Target, an NTR domain-containing protein from Mytilus: MFILFREEAFCRAAFVIRGIVKNSRTLASSWVEFDVEVKDNFKNKVNNMIKVRSPKNSCGVRLTTGSEYLITGEVRSDSLYGRFYYTRLCVWVQILWQNISKDTQTALKTGTFTTC

Starting minibinder: NKLKKINKAYRDELKEASAFFKQKYSQFKEYAGTFDKDEFFMLLSMLKMMLEVIKETYEEVKKKSDSPKLIKKKESLIKAIEELIKKIEEALNQ

Predicted structure:
């Protein structure tokens, strides 16, 4: 469903990237933080290496180090952590890049989803 | 007080996770006849990741919460996710 992806994952997101997870860590008891090497930027350019956080609750994500994902998310602010990149399962998309068809990969790279 | 805050946090996240699952179940019921393989794999990936995380948080809730209702609701959600995963895998194997 092209439209469901556009509305749920792309148009509401602050960032949409193809990235390789380089490392992860637990931050306090509340967060998992991933170091992500950005291979492609599909919305709102981010640095080539970013930190992405996810909650440790039922809407958190578990990303495999070394694996490559399409990741969408938002920017959040916290009094302790400042501004950070954030993703979670119940709102955003995290899917292995290899599980995305070539047609959808091409549509992402050519900007097909940028019209909201 | 501390336990009351913990239980509220667990209830709030369970409500969000349950609402998300219900949304995906409804999407599957309504649109699965028109799904392509990308859509099945995307949904399956989301559900499998959700199941992994919910099983982890279920064990945490059993240790920290005194609410049998929270525990039962987590168990019911786990079962429902497992059932939907099975249906999607069956759809992919036709």
């Amino acid at each position: 469903m092209f439209i469901l992806f556009r509305e749920e994952a792309f148009c509401r997101a602050a960032f949409v990237i193809r990235g390789i997870v380089k490392n992860s860590r637990t931050l306090a008891s509340s967060w998992v933080e991933f170091d992500v090497e950005v291979k492609d930027n599909f919305k709102n350019k981010v640095n080539n290496m970013i930190k992405v956080r996810s909650p440790k609750n039922s809407c958190g994500v578990r990303l495999t180090t070394g694996s490559e994902y399409l990741i969408t998310g938002e920017v959040r602010s916290d009094s302790l952590y400042g501004r950070f990149y954030y993703t979670r399962l119940c709102v955003w998309v995290q899917i292995l890049w290899q599980n995305i068809s070539k047609d959808t990969q091409t549509a992402l790279k050519t900007g097909t989803f940028t019209t909201c | 007080n501390k336990l009351k805050k913990i239980n509220k946090a667990y209830r709030d996240e369970l409500k969000e996770a349950s609402a998300f699952f219900k949304q995906k179940y409804s999407q599957f019921k309504e649109y699965a006849g028109t799904f392509d393989k990308d859509e099945f794999f995307m949904l399956l990936s989301m559900l499998k990741m959700m199941l992994e995380v919910i099983k982890e948080t279920y064990e945490e809730v059993k240790k920290k919460s005194d609410s049998p209702k929270l525990i039962k609701k987590k168990e019911s959600l786990i079962k429902a996710i497992e059932e939907l995963i099975k249906k999607i895998e069956e759809a992919l194997n036709q």

Every structure and binding effect described here is computed, not measured.

## Mutant 1

If E16V, M42Y and M49R are introduced, the target is predicted to find the binder a far looser partner. Beforehand, binder Glu16 forms a salt bridge with target Arg88, while Met42 and Met49 rest against target Ile95 and Val61. No reliable pose emerges and no edit can be singled out. The starting design stays.

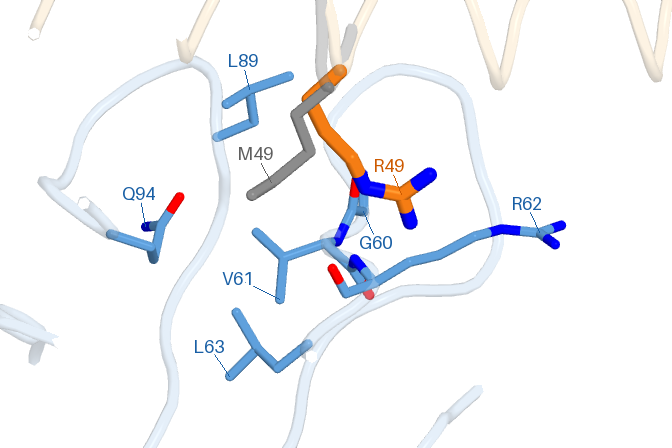
M49R near target Val61, Arg62 and Leu89, with the old side chain gray, the new one orange and target residues blue. Each close-up shows one of several predicted models, with close polar atoms joined by dashes; the text counts only contacts that most of the models share.

## Mutant 2

For E16P, E39R and M49K, the computed call is greatly weakened binding relative to the start. The mutant cannot be placed confidently and is dropped. Proline removes the salt bridge to target Arg88 and may distort helix 1, while lysine puts a charge beside nonpolar target Val61. The replaced Glu39 only grazes target Met1 and Phe2.

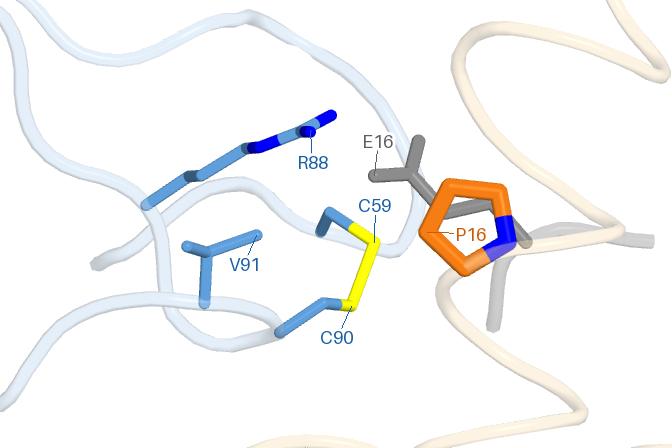
E16P with target Cys59, Arg88 and Cys90.

## Mutant 3

Here M42Q is examined, and predicted binding is greatly enhanced. In helix 2, Gln42 keeps methionine's contact with target Ile95 and adds a hydrogen bond to the backbone of target Asn99. Its amide probably supplies an anchor that methionine cannot. Binder Ala17 and Val53 also pick up target Ser58 and Gly60, respectively. M42Q is carried forward.

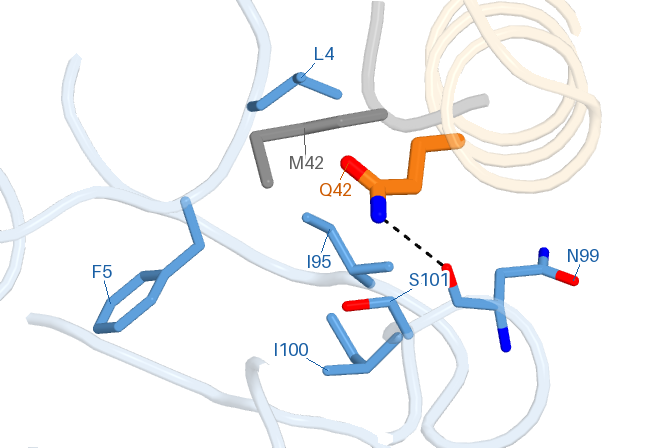
M42Q with target Leu4, Ile95 and Asn99.

## Mutant 4

Model output for F41Y with T57Q: impaired binding, so neither is kept. Binder Thr57 hydrogen-bonds to target Ser58, whereas the longer glutamine reaches the backbone of target Lys56 instead. That may be a poor trade, though F41Y could contribute. Either ring at position 41 only brushes target Asn99.

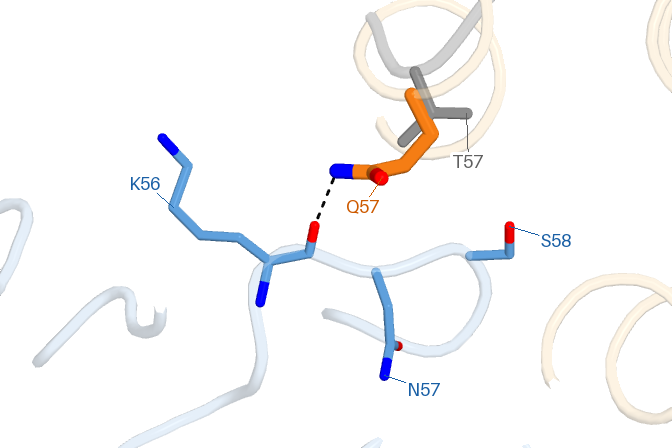
T57Q with target Lys56, Asn57 and Ser58.

## Mutant 5

The E16A and Q27Y mutant is dropped, with far worse predicted binding and no dependable pose. Alanine cannot reproduce Glu16's salt bridge to target Arg88 and offers less surface to target Cys59 and Cys90. Tyrosine may also fit poorly where binder Gln27 meets target Phe2.

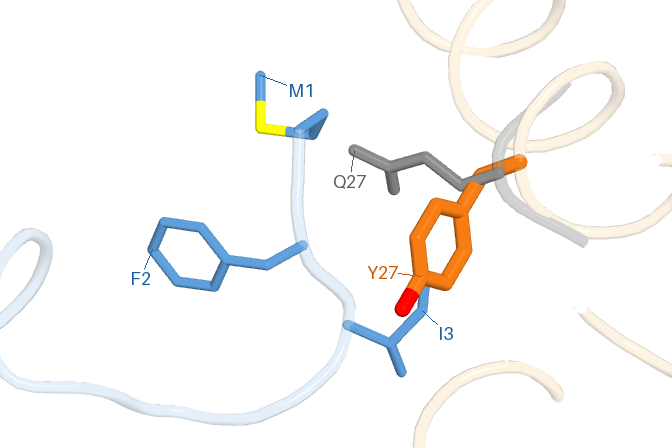
Q27Y with target Met1, Phe2 and Ile3.

## Mutant 6

Bearing V53A, the binder is predicted to bind far less strongly. Val53, in helix 2, lies against target Ser58, Gly60, Val61 and Arg62. Trimming it may loosen the packing in this sequence context, but the mutant's pose is too uncertain to tell. Valine stays.

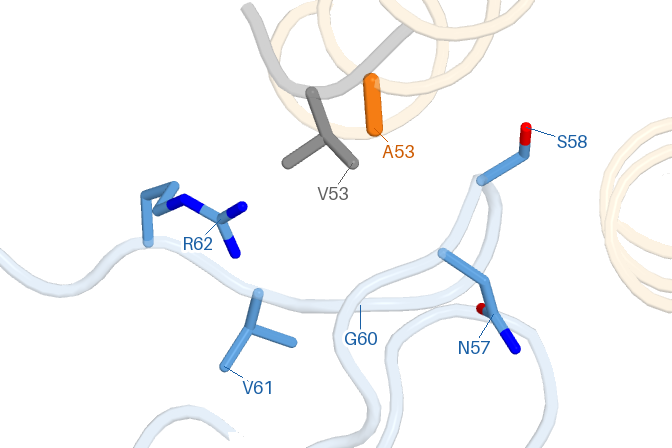
V53A overlaid on the earlier pose, with target Ser58, Gly60, Val61 and Arg62.

## Mutant 7

If Q23V, V53A and I54V go in together, the target is expected to find the binder a tighter partner. Ala53 retains only target Ser58, binder Met49 gains target Arg62, and binder Ala17 loses Ser58. Before and after, position 23 has no stable target contact and position 54 hardly reaches Ser58.

Since V53A alone fares badly, one or both companions apparently compensate, perhaps through helix packing. All three edits enter the best design so far.

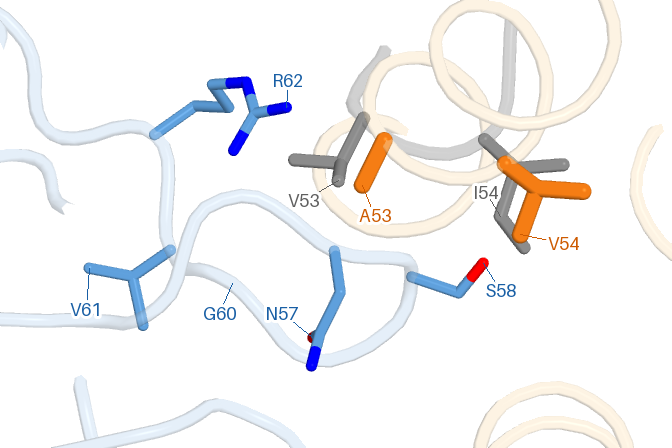
V53A and I54V with target Ser58, Gly60 and Arg62.

## Mutant 8

For D38S, the computed call is essentially unchanged binding. Asp38 leans on target Asn99, whereas serine hydrogen-bonds to that residue's backbone. Binder Ala17 regains target Ser58 as binder Gln27 loses target Phe2. The exchange brings no clear benefit, and Asp38 stays.

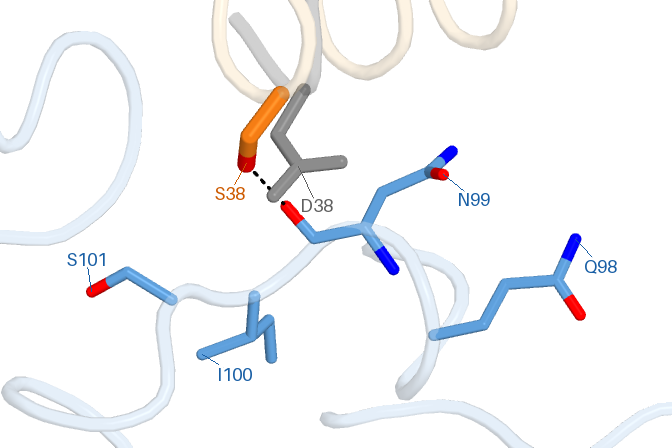
D38S with target Gln98, Asn99 and Ser101.

## Mutant 9

Here V54A is examined, and modelled binding is sharply diminished. Both side chains merely skim target Ser58, so the contacts do not explain the loss. Valine, which is retained, may support the binder's own helical bundle.

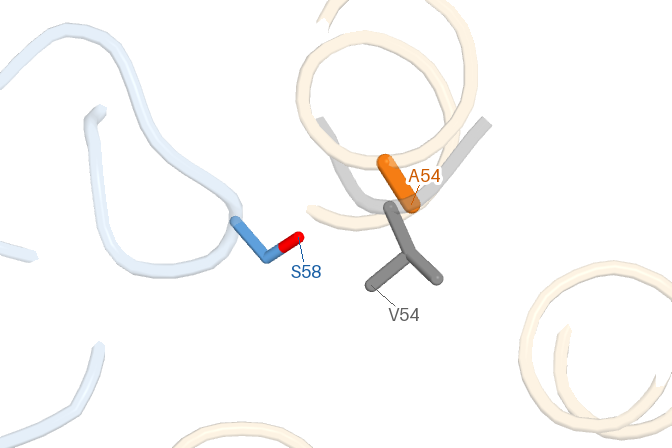
V54A with target Ser58.

## Mutant 10

Model output for E39M with A53T: severely impaired binding. Position 39 moves from target Met1 to Phe2 and Leu4, and Thr53 adds contact with target Arg62 and a hydrogen bond to the Ser58 backbone. However, binder Gln42 loses its bond to target Asn99, and binder Met49 leaves Arg62. These losses may outweigh the gains. Neither edit is kept.

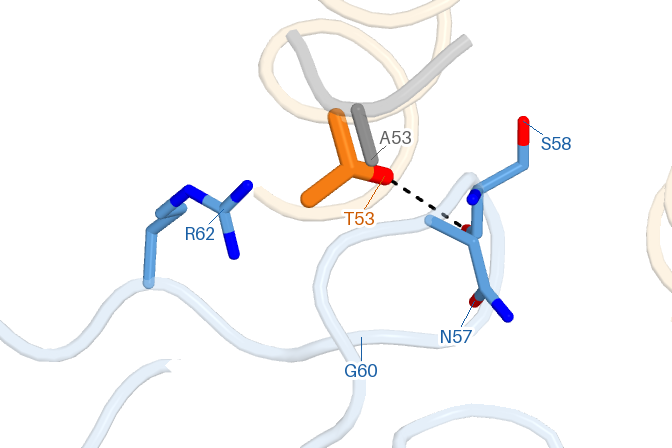
A53T with target Ser58, Gly60 and Arg62.

## Mutant 11

The F41M mutant shows no real gain or loss in predicted binding. Methionine, like phenylalanine, sits at the fringe of target Asn99, which may explain the tolerance. Binder Gln27 and Tyr31 lose target Phe2 at little apparent cost. Phe41 stays.

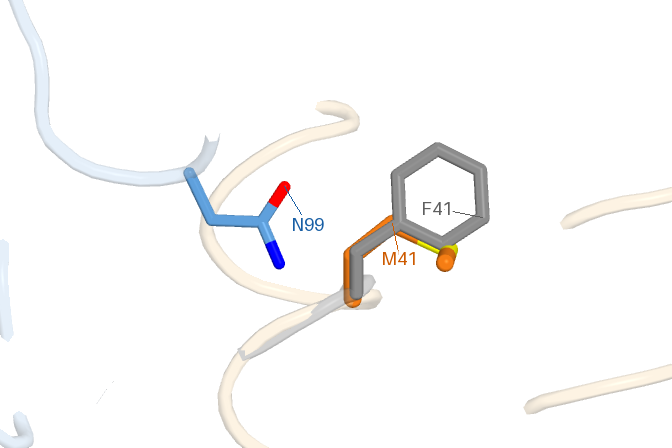
F41M with target Asn99.

## Mutant 12

Bearing E56Y, the binder is expected to bind less strongly. Glu56's salt bridge with target Arg62 gives way to packing and hydrogen bonding with target Lys56. Binder Met49 also loses Arg62, though binder Glu39 gains target Ile3. The charge pair seems more valuable, and Glu56 stays.

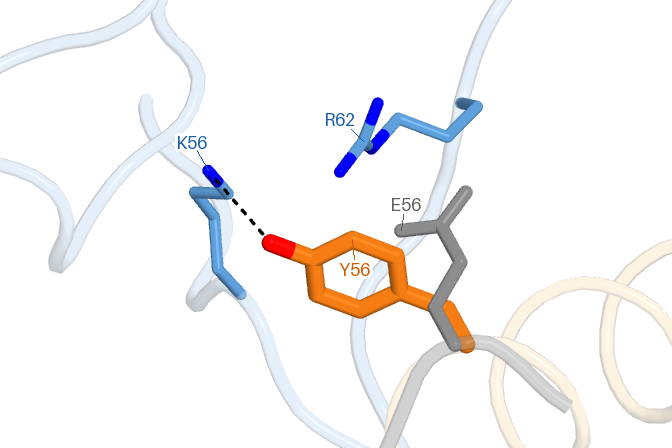
E56Y with target Lys56 and Arg62.

## Mutant 13

If Q27L, F41N and Q42M are built in, the binder is predicted to be a far looser partner. The pose shifts, and Met42 lies against target Phe2, Phe5 and Val93, without glutamine's bond to Asn99. Position 27 swaps target Phe2 for Leu4, while position 41 remains peripheral.

Binder Asp38 gains hydrogen bonds to target Ser101, but binder Tyr31 and Met46 lose target Phe2 and Leu89. Undoing M42Q plausibly contributes, given mutant 3. The edits are discarded.

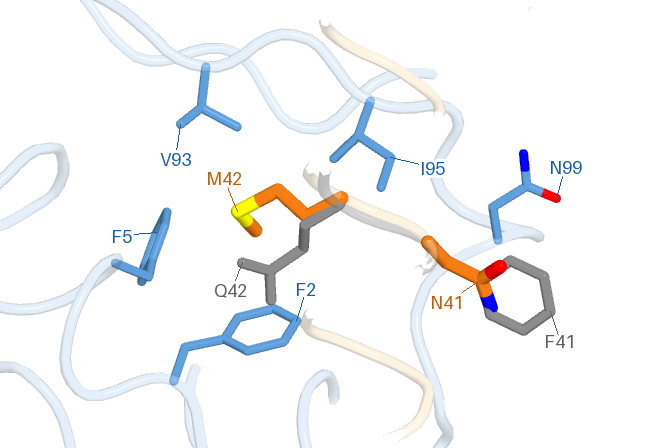
Q42M and F41N with target Phe2, Phe5, Val93, Ile95 and Asn99, the old binder overlaid on the new pose.

## Mutant 14

For E13K with V54E, the computed call is greatly weakened binding, with no trustworthy pose. Lysine may disrupt Glu13's hydrogen bonding to target Ser58. Val54 scarcely meets the target, but a charge there may disturb the binder's own packing. Neither edit is kept.

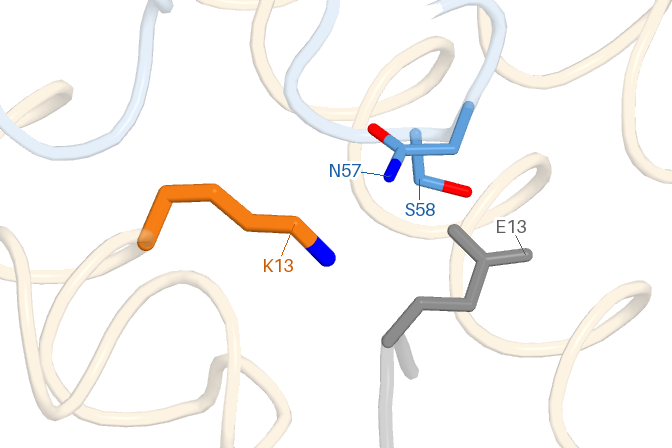
E13K overlaid on the earlier pose, with target Asn57 and Ser58.

## Mutant 15

Here F35Q is examined, and predicted binding is greatly diminished. Phe35, in a binder loop, rests against target Phe2. Polar glutamine probably cannot replace the ring's hydrophobic packing, although no reliable pose is available to check. Phe35 stays.

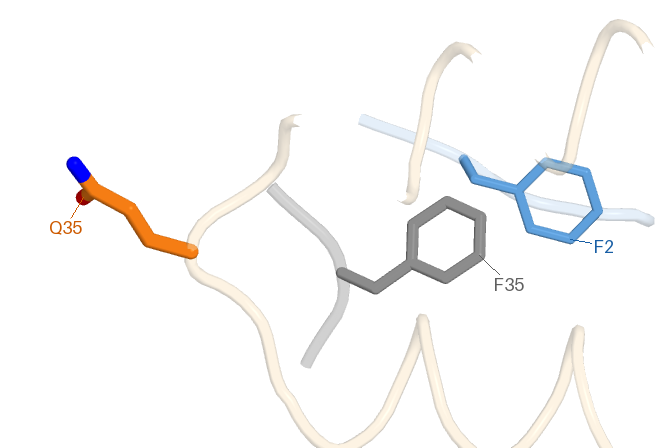
F35Q overlaid on the earlier pose, with target Phe2.

## Mutant 16

Model output for E13D with E52Q: improved binding. In helix 1, the shorter Asp13 preserves hydrogen bonds to the side chain and backbone of target Ser58 and adds packing against target Asn57 and Ser58. Neutral Gln52 lies against target Arg62, as glutamate does. A closer fit at position 13 may help, but neither edit is tested alone. Both are carried forward.

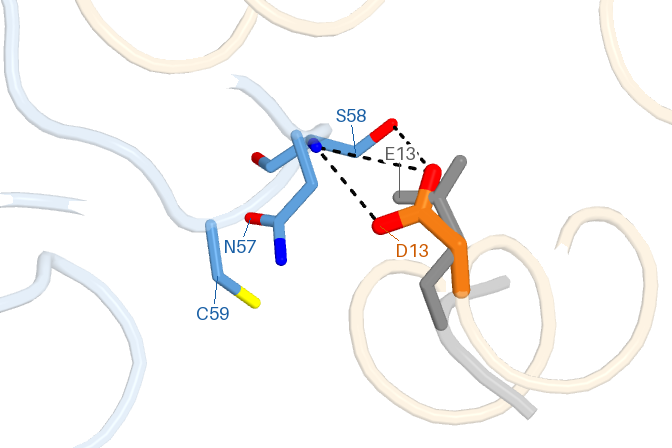
E13D with target Asn57, Ser58 and Cys59.

## Mutant 17

The D38S mutant, made on the updated design, shows no appreciable gain or loss in predicted binding. Aspartate contacts target Asn99, while serine now only grazes target Asn99 and Ser101. This again suggests that the charge matters little. Asp38 stays.

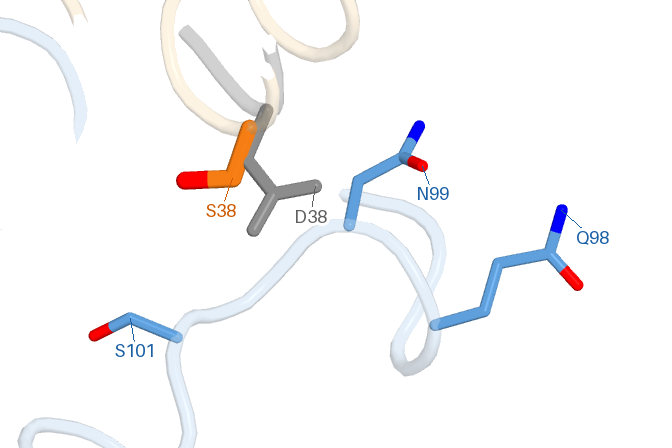
D38S with target Gln98, Asn99 and Ser101.

## The resulting design

Mutant 16 is the overall best, with far better predicted binding than the start. It carries E13D, Q23V, M42Q, E52Q, V53A and I54V.

Final sequence: NKLKKINKAYRDDLKEASAFFKVKYSQFKEYAGTFDKDEFFQLLSMLKMMLQAVKETYEEVKKKSDSPKLIKKKESLIKAIEELIKKIEEALNQ

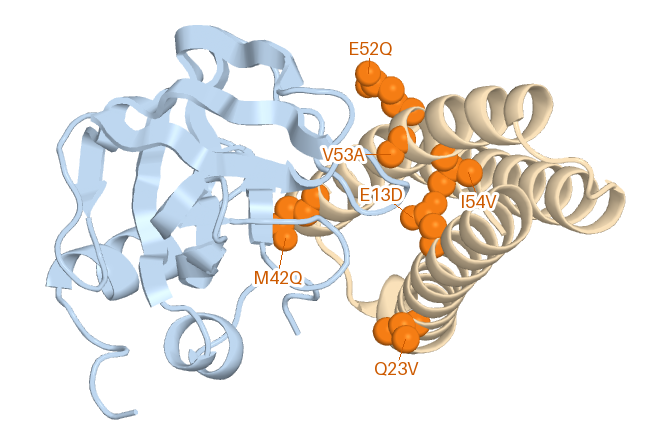
The final complex, with the target pale blue, the binder pale orange and side chains that differ from the start as orange spheres.

The predictions favor a binder with polar anchors around a hydrophobic patch. The best-supported gain is glutamine at position 42, bonding to the backbone of target Asn99. Binder Asp13, Thr57 and Lys74 hydrogen-bond to target Ser58, and binder Glu16 and Glu56 pair with target Arg88 and Arg62. Nonpolar binder Phe20, Met46 and Met50 cover target Leu89, though these three and Lys74 are never varied. Binder Met49 meets target Val61 and Arg62, and aromatic Phe35 meets the target's N-terminal segment, now at Ile3.

Alanine at binder position 53 is favored only in the company of Val23 and Val54, while positions 38 and 41 tolerate serine and methionine, respectively. The predictions argue against glutamine at 35, alanine at 54 and tyrosine at 56. Replacing Glu16 also looks risky, though it is only tried in combination. Above all, they disfavor new contacts gained at the expense of the existing anchors.